Interviewer: The target is a bacterial SCP orthologue domain-containing protein from Actinomycetes.

Target sequence: MFKPSPKVVAALRGRIDDASLDAELARKRPDLTSLLLRVARDEDGDLGRELTAAVCRAGCALLGERHPGASIEVRVPPFAAVQIGFGSGPRHTRGTPPNVVEFEPQTFIDLAVGRTAWAAAPKRASGVHADEAEAAFPLT

Starting minibinder: MSYLEKAEESLKEILRMIKDGDGSKDALKTMFNMAMERLEPVKDKMTKKQKKLIKKVEKELKR

Folding the sequences together gives this model.
């Protein structure tokens, strides 16, 4: 879930129709995740820092909701990180995690919206279970 | 970008998120732990300003 903030709402104005954004903001519990992922999918270009950060954070939050656990840490510095699980491997809460996969922000976004495949995505991975995170993508 | 530079950016991003009310506490703590892990091999090279930044983030995460 990605709760609206004034800066993210302002950044979405002009990139998505006002009716869609206003409808979401009028909900009892607004969640910008779907709108953020739609903008990221539809605009294959520079989203700017604010939307890049928001998409990375919303994507990581969605990963954690779909795959709760702590066996793999997905990292998208400087904007986001999340621990996820597929029921494999040991947990590690401090020091070097047993399974880590790290992406640059744009690579994470491209994976999330289905523009690039896991095998083609530049990444830094460590641990025997890190590649299990492939099953979580795309997010859309 | 170096480990030190990436960790500093992550710490600054955490403070920006706290100020703006973005992100859950769990997400902010995971990001903090990531930044601290990256800093561990280079903590001898940290400036006084960077050490102050860490303390500020720790304080804000405990509120």
């Amino acid at each position: 879930m990605f709760k609206p903030s004034p800066k993210v709402v302002a950044a979405l104005r002009g990139r998505i129709d006002d009716a869609s954004l206003d409808a979401e903001l009028a909900r009892k519990r607004p969640d910008l995740t779907s709108l953020l992922l739609r903008v990221a999918r539809d605009e294959d270009g520079d989203l700017g820092r604010e939307l890049t950060a928001a998409v990375c954070r919303a994507g990581c939050a969605l990963l954690g909701e779909r795959h709760p656990g702590a066996s793999i840490e997905v990292r998208v510095p400087p904007f986001a990180a999340v621990q996820i699980g597929f029921g494999s491997g040991p947990r590690h809460t401090r020091g070097t995690p047993p399974n880590v996969v790290e992406f640059e922000p744009q690579t994470f976004i491209d994976l999330a919206v289905g523009r690039t495949a896991w095998a083609a995505a530049p990444k830094r991975a460590s641990g025997v279970h890190a590649d299990e995170a492939e099953a979580a993508f795309p997010l859309t | 970008m170096s480990y030190l530079e990436k960790a500093e950016e992550s710490l600054k991003e955490i403070l920006r998120m706290i100020k703006d009310g973005d992100g859950s506490k769990d997400a902010l703590k995971t990001m903090f732990n990531m930044a601290m892990e990256r800093l561990e091999p280079v903590k001898d090279k940290m400036t006084k300003k960077q050490k102050k930044l860490i303390k500020k983030v720790e304080k804000e995460l405990k509120r």

Designer: All structures and binding effects here are computed estimates, untested by experiment.

Interviewer: Hypothetically, would Asp22Glu, Asp26His and Lys59Glu make this binder worse or better?

Designer: Far worse, by prediction. The binder's loop residue Asp22 forms a salt bridge with target Arg57, while the other two positions have no steady contact. The mutant cannot be placed reliably on the target, so the cause is unclear.

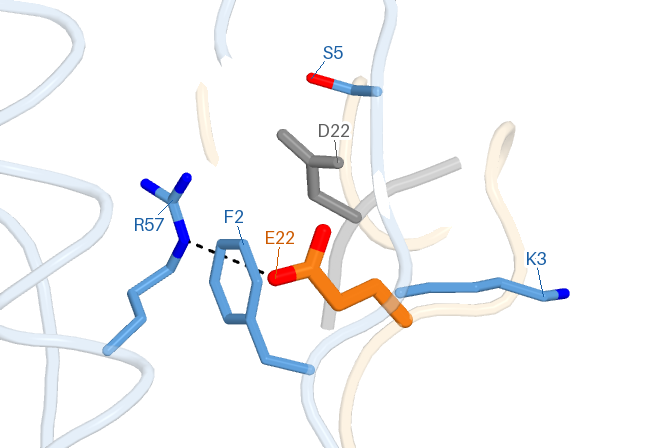
Asp22Glu is shown near target Phe2, Lys3, Ser5 and Arg57, with the old side chain gray, the new one orange and target residues blue. In every panel, a dashed line is a polar contact in that particular model; the text counts only contacts that most of the models share.

Interviewer: Briefly: Glu13Ile, Arg16Trp and Thr30Met, and binding?

Designer: They impair predicted binding. In the binder's first helix, Glu13 pairs with target Arg49 and Arg57, and Arg16 sits near that same Arg49. In its second, Thr30 rests against target Glu73 and Ala81. No dependable pose emerges, but isoleucine cannot keep those salt bridges, which may contribute.

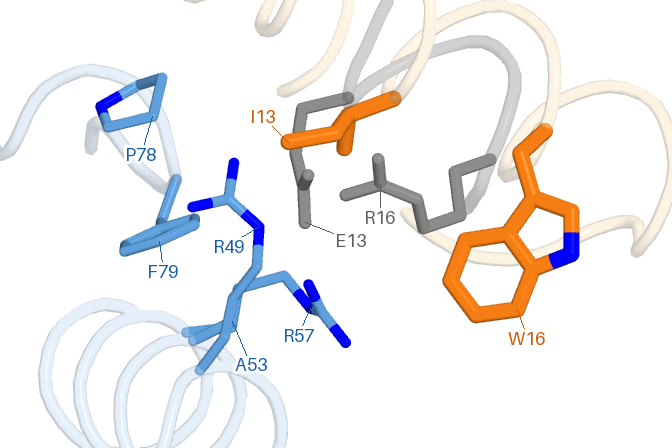
Glu13Ile and Arg16Trp are shown with target Arg49, Arg57 and Phe79.

Interviewer: I'm deciding whether to order Glu13Ser alone. Does it bind better or worse than the current lead?

Designer: Worse; modelled binding drops, and the placement is uncertain. Short, neutral serine probably cannot replace the binder's two salt bridges and its packing against target Phe79 in this setting.

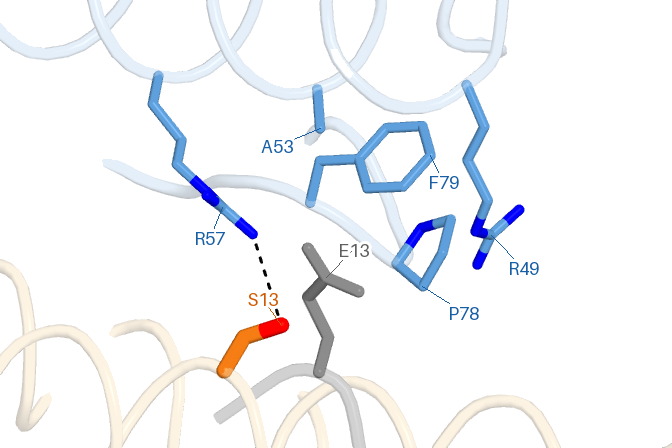
Glu13Ser is shown with target Arg49, Arg57 and Phe79.

Interviewer: Would Met31Gln make binding worse or better?

Designer: Far worse, the prediction says. Met31, in the binder's second helix, lies against target Phe79 and Ala80. A polar amide may suit that greasy patch poorly here, though there is no trustworthy pose to check.

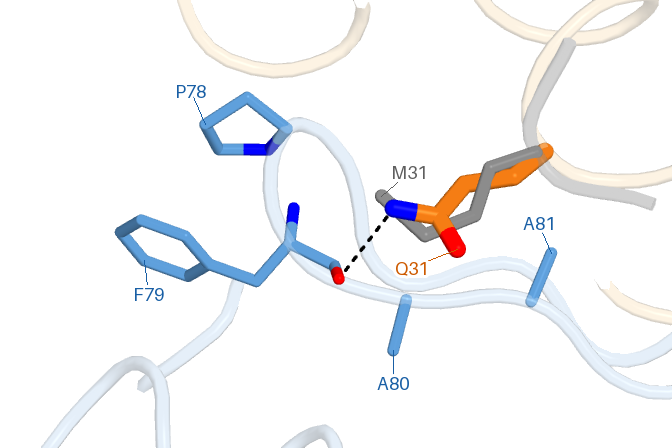
Met31Gln is shown with target Phe79, Ala80 and Ala81.

Interviewer: What do Met34Glu, Glu37Lys and Arg38Tyr do to binding?

Designer: They are predicted to impair it severely. Along the binder's second helix, Met34 touches target Arg75 and Pro77, Glu37 pairs with target Arg75, and Arg38 with target Glu102. Charging a packing residue while removing two complementary charges is plausibly too much, but the mutant's placement is unresolved.

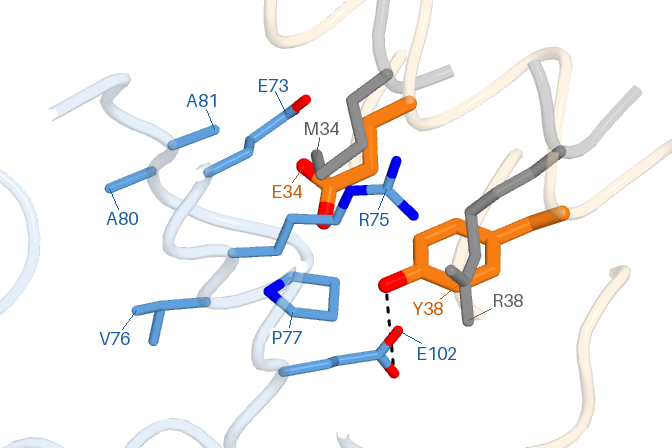
Met34Glu and Arg38Tyr are shown with target Arg75, Pro77 and Glu102.

Interviewer: Suppose I order Arg16Glu with Ala27Gln. Better or worse than the current lead?

Designer: Better; predicted binding improves, and this becomes the current lead. Arg16Glu removes a positive charge beside target Arg49, probably easing repulsion. The new binder side chains make only glancing contacts: Glu16 with target Lys7, and Gln27, at a previously idle second-helix position, with target Arg57, Ala61 and Ala81. Binder Ser10 also gains a hydrogen bond to the backbone of target Pro78. Neither mutation can be credited alone.

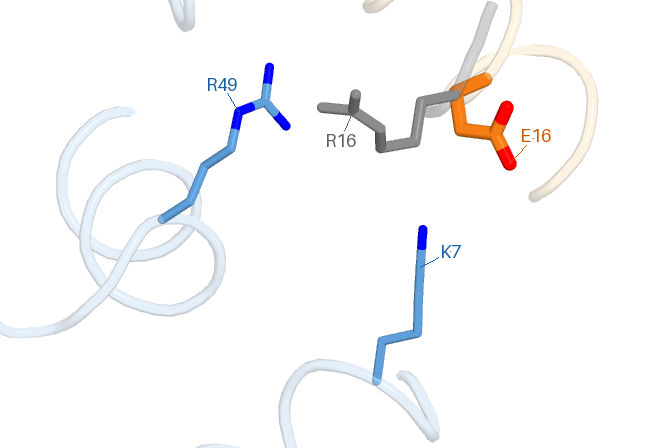
Arg16Glu is shown with target Lys7 and Arg49.

Interviewer: Hypothetically, would Met31Gln make this new lead worse or better?

Designer: Far worse in the model. Like methionine, the glutamine sits against target Ala80 and Ala81, and it adds a hydrogen bond to the backbone of target Phe79. These contacts don't explain the drop.

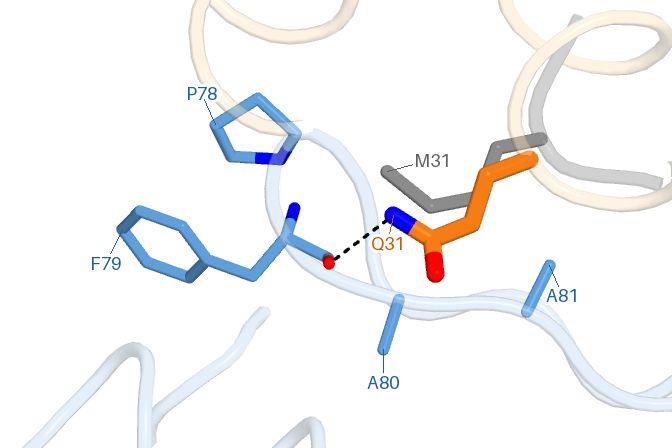
Met31Gln is shown beside target Phe79, Ala80 and Ala81.

Interviewer: Briefly: Tyr3His, Glu9Asp and Met31Phe?

Designer: They sharply impair computed binding. In the binder's first helix, Tyr3 hydrogen-bonds to target Arg124, while Glu9 pairs with target Arg49 and touches Pro78. Shorter replacements might not reach, and phenylalanine might crowd the target's two alanines, but no reliable pose confirms either idea.

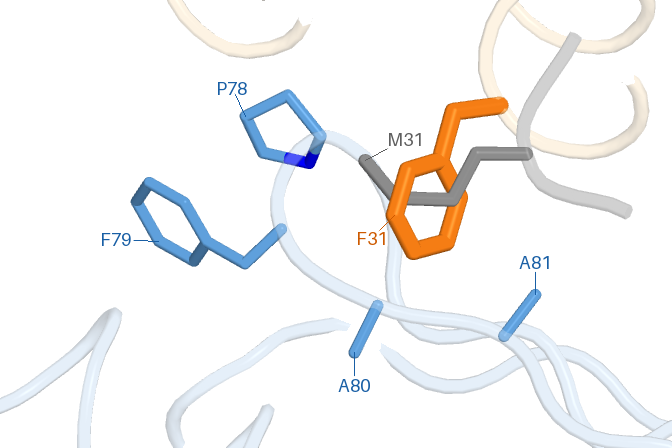
Met31Phe is shown with target Phe79, Ala80 and Ala81.

Interviewer: I'm considering ordering Glu9Lys, Met31Ile and Met34Lys together. Better or worse?

Designer: Far worse; expected binding drops, with no settled placement. The binder's new lysines would bring positive charge toward target Arg49 and Arg75, and branched isoleucine may fit differently from flexible methionine. Any of these could matter.

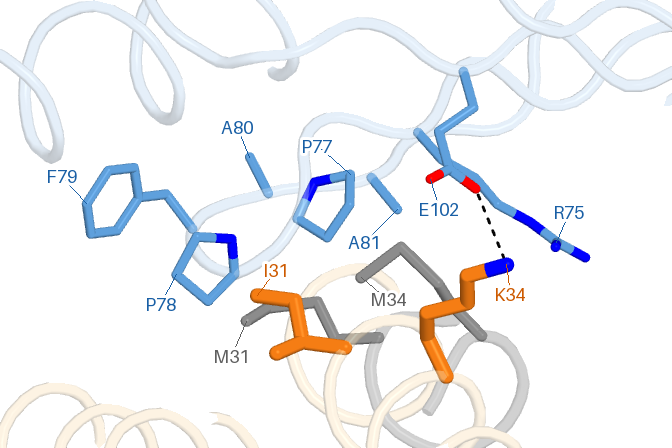
Met34Lys and Met31Ile are shown with target Arg75, Pro77, Ala80 and Ala81.

Interviewer: Would Tyr3Gln with Asn33Gln make binding worse or better?

Designer: Worse, as modelled. The binder loses Tyr3's hydrogen bond to target Arg124 and Ser10's to target Pro78, and new ones to target Lys3 and Arg57 apparently don't compensate. Binder position 33, in the second helix, makes no lasting contact either way.

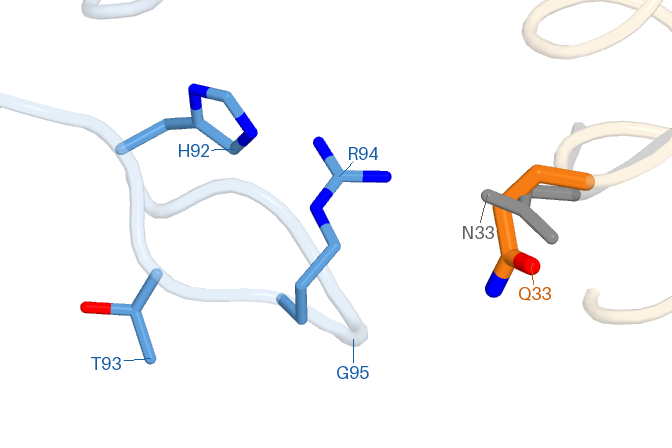
Asn33Gln is shown with target His92, Thr93, Arg94 and Gly95.

Interviewer: In short, Lys6Met, Met31Trp and Met34Ile, and binding?

Designer: They greatly impair predicted binding. Methionine cannot keep binder Lys6's salt bridge to target Glu104, and both binder methionines facing target Ala81 are replaced by differently shaped residues. Tryptophan may be too bulky, though the pose is too uncertain to tell.

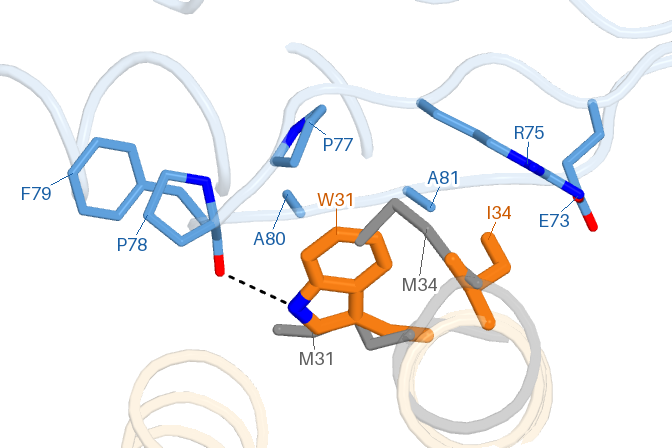
Met31Trp and Met34Ile are shown with target Arg75, Pro77, Ala80 and Ala81.

Interviewer: If I order Glu9Pro, Glu37Phe and Arg38Ala, do I get better or worse binding?

Designer: Worse; computed binding drops. Binder Pro9 still touches target Pro78, and Phe37 lies against target Arg75 and Thr96, but Ala38 has no steady partner. The salt bridges from these positions to target Arg49, Arg75 and Glu102 are gone, and proline may also strain the first helix.

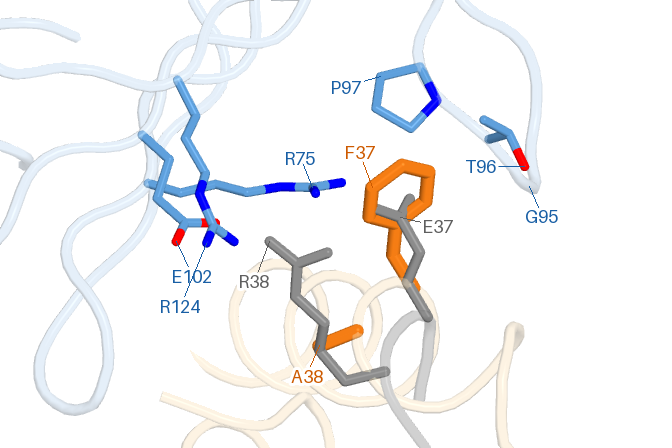
Glu37Phe and Arg38Ala are shown with target Arg75, Thr96 and Glu102.

Interviewer: Hypothetically, is Lys29Leu with Glu37Gln worse or better?

Designer: Worse, by prediction. Binder position 29 has no steady contact before or after. Gln37 hydrogen-bonds to target Arg75 but gives up the salt bridge and the bond to target Thr96, suggesting that the negative charge matters.

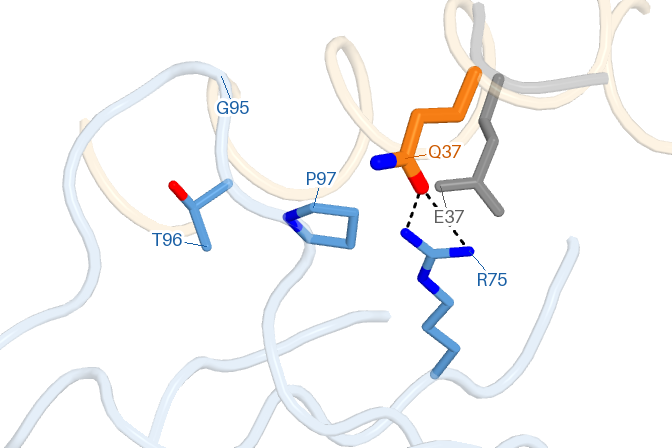
Glu37Gln is shown with target Arg75 and Thr96.

Interviewer: Briefly: Asp22His and binding?

Designer: It greatly improves predicted binding and joins the current lead. Where aspartate paired with target Arg57, histidine hydrogen-bonds to it, nestles against target Phe2 and Lys3, and bonds to that lysine's backbone. Binder Asp20 takes over the salt bridge and touches target Ser5. The ring seems to let the loop grip the start of the target chain.

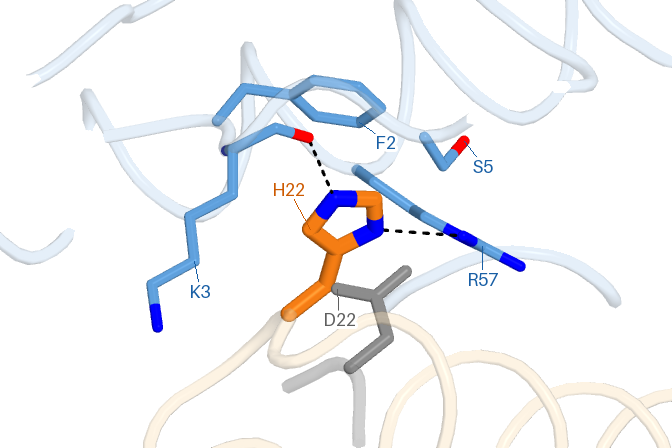
Asp22His is shown with target Phe2, Lys3, Ser5 and Arg57.

Interviewer: I'm deciding whether to order Ser10Ile, Arg38Tyr and Lys52Ser. Better or worse than the current lead?

Designer: Worse; modelled binding drops. Binder Ile10 trades a hydrogen bond for packing against target Pro77 and Pro78. Tyr38 removes a positive charge near target Arg124 and hydrogen-bonds to target Glu102, while position 52, in the binder's third helix, stays unengaged. The binder also loses salt bridges from Lys6 to target Glu104 and Asp20 to target Arg57, but no single cause is isolated.

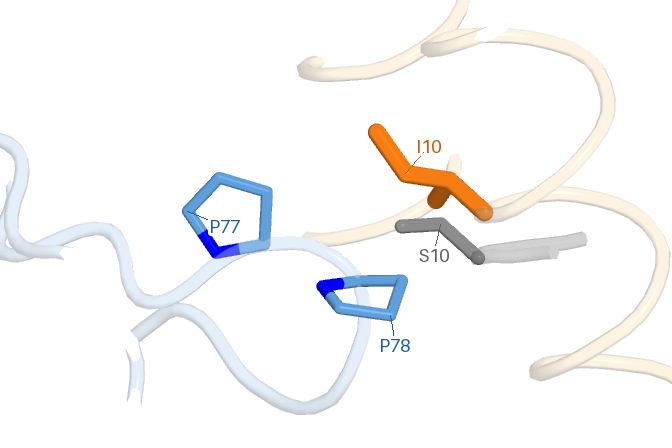
Ser10Ile is shown with target Pro77 and Pro78.

Interviewer: Would Ser10Ile and Arg38Tyr with Glu13Ser be worse or better?

Designer: Better in the prediction, so all three enter the current lead. Binder Ile10 and Tyr38 make the contacts just described. Ser13 swaps glutamate's salt bridges for hydrogen bonds to target Arg57 and the Pro78 backbone, while binder Glu16 now pairs with target Arg49. That may be why serine works here but not in the starting design, which had Arg16. The binder's Lys6 and Asp20 bridges vanish again, as does Glu9's, so losing those two cannot alone explain the previous mutant.

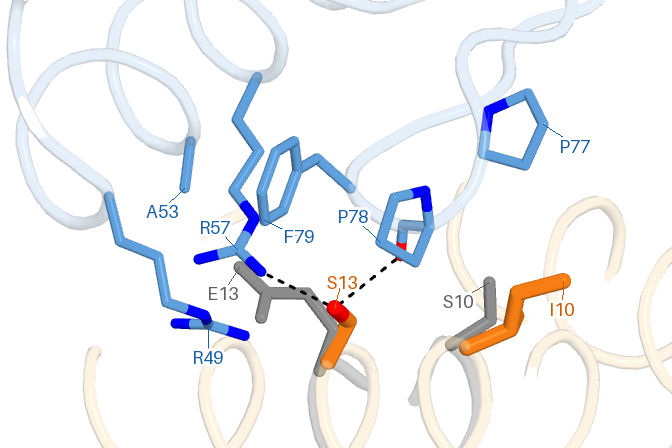
Glu13Ser and Ser10Ile are shown with target Arg49, Arg57, Pro77 and Pro78.

Interviewer: Briefly: Lys6Glu with Tyr38Phe?

Designer: No real effect on predicted binding, so the current lead stays. The binder sheds a positive charge near target Arg124 and a hydrogen bond to target Glu102, and both new residues touch target Pro77. The effects may be small or may cancel.

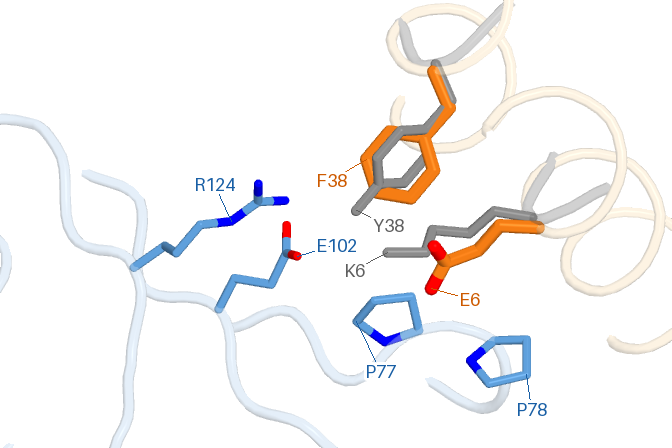
Tyr38Phe and Lys6Glu are shown with target Pro77, Glu102 and Arg124.

Interviewer: And if I order Met31Gln on this lead, is binding better or worse?

Designer: Neither; it is expected to be about the same, and methionine stays. Glutamine keeps the contacts with target Ala80 and Ala81 and hydrogen-bonds to the latter's backbone. Perhaps the remodelled interface depends less on this position, but the contacts don't establish why it is now tolerated.

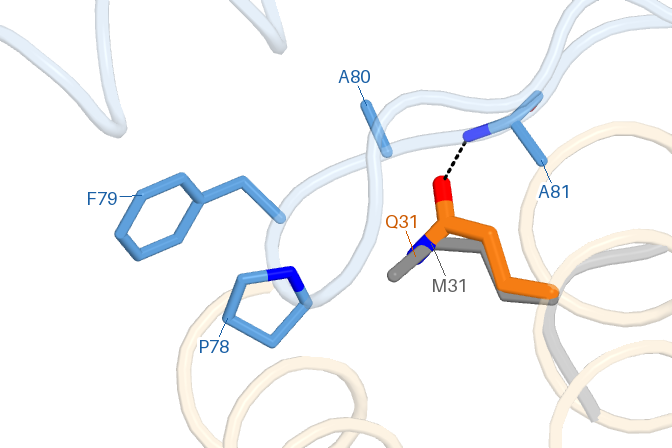
Met31Gln is shown against target Phe79, Ala80 and Ala81.

Interviewer: Which design comes out best overall?

Designer: The one carrying Ser10Ile, Glu13Ser, Arg16Glu, Asp22His, Ala27Gln and Arg38Tyr. It is predicted to bind far better than the start, with a confidently modelled interface.

Final sequence: MSYLEKAEEILKSILEMIKDGHGSKDQLKTMFNMAMEYLEPVKDKMTKKQKKLIKKVEKELKR

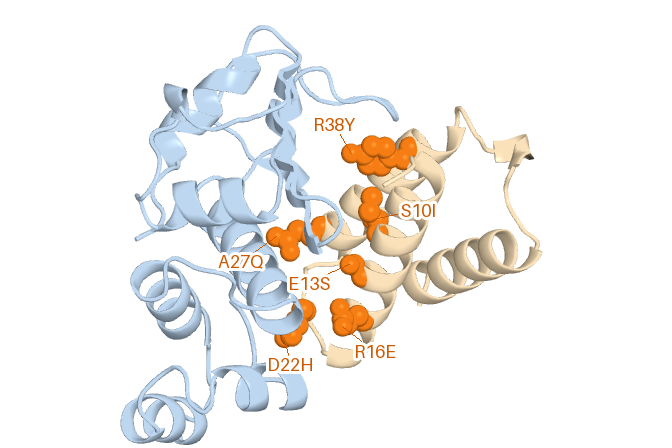
The final complex is shown with the target pale blue, the binder pale orange and side chains that differ from the start as orange spheres.

Interviewer: What does this target want from a binder?

Designer: The predictions favor nonpolar packing on the target's Pro77 to Ala81 stretch, supplied by binder Ile10, Thr30, Met31 and Met34. Around it they favor acidic partners for the target's arginines: binder Glu16 for Arg49 and Arg57, and binder Glu37 for Arg75. Histidine at binder position 22, reaching target Phe2 and Lys3, is the clearest single gain. Binder Ser13 and Tyr38 offer hydrogen bonds, but are favored only in combination with other mutations.

The predictions argue against positive charges facing those arginines, neutralizing binder Glu37, and reshaping the two packing methionines, though most of that evidence comes from combined mutations. Context matters too: Glu13Ser and Met31Gln both harm predicted binding in the starting design, yet are accommodated once the surrounding interface changes.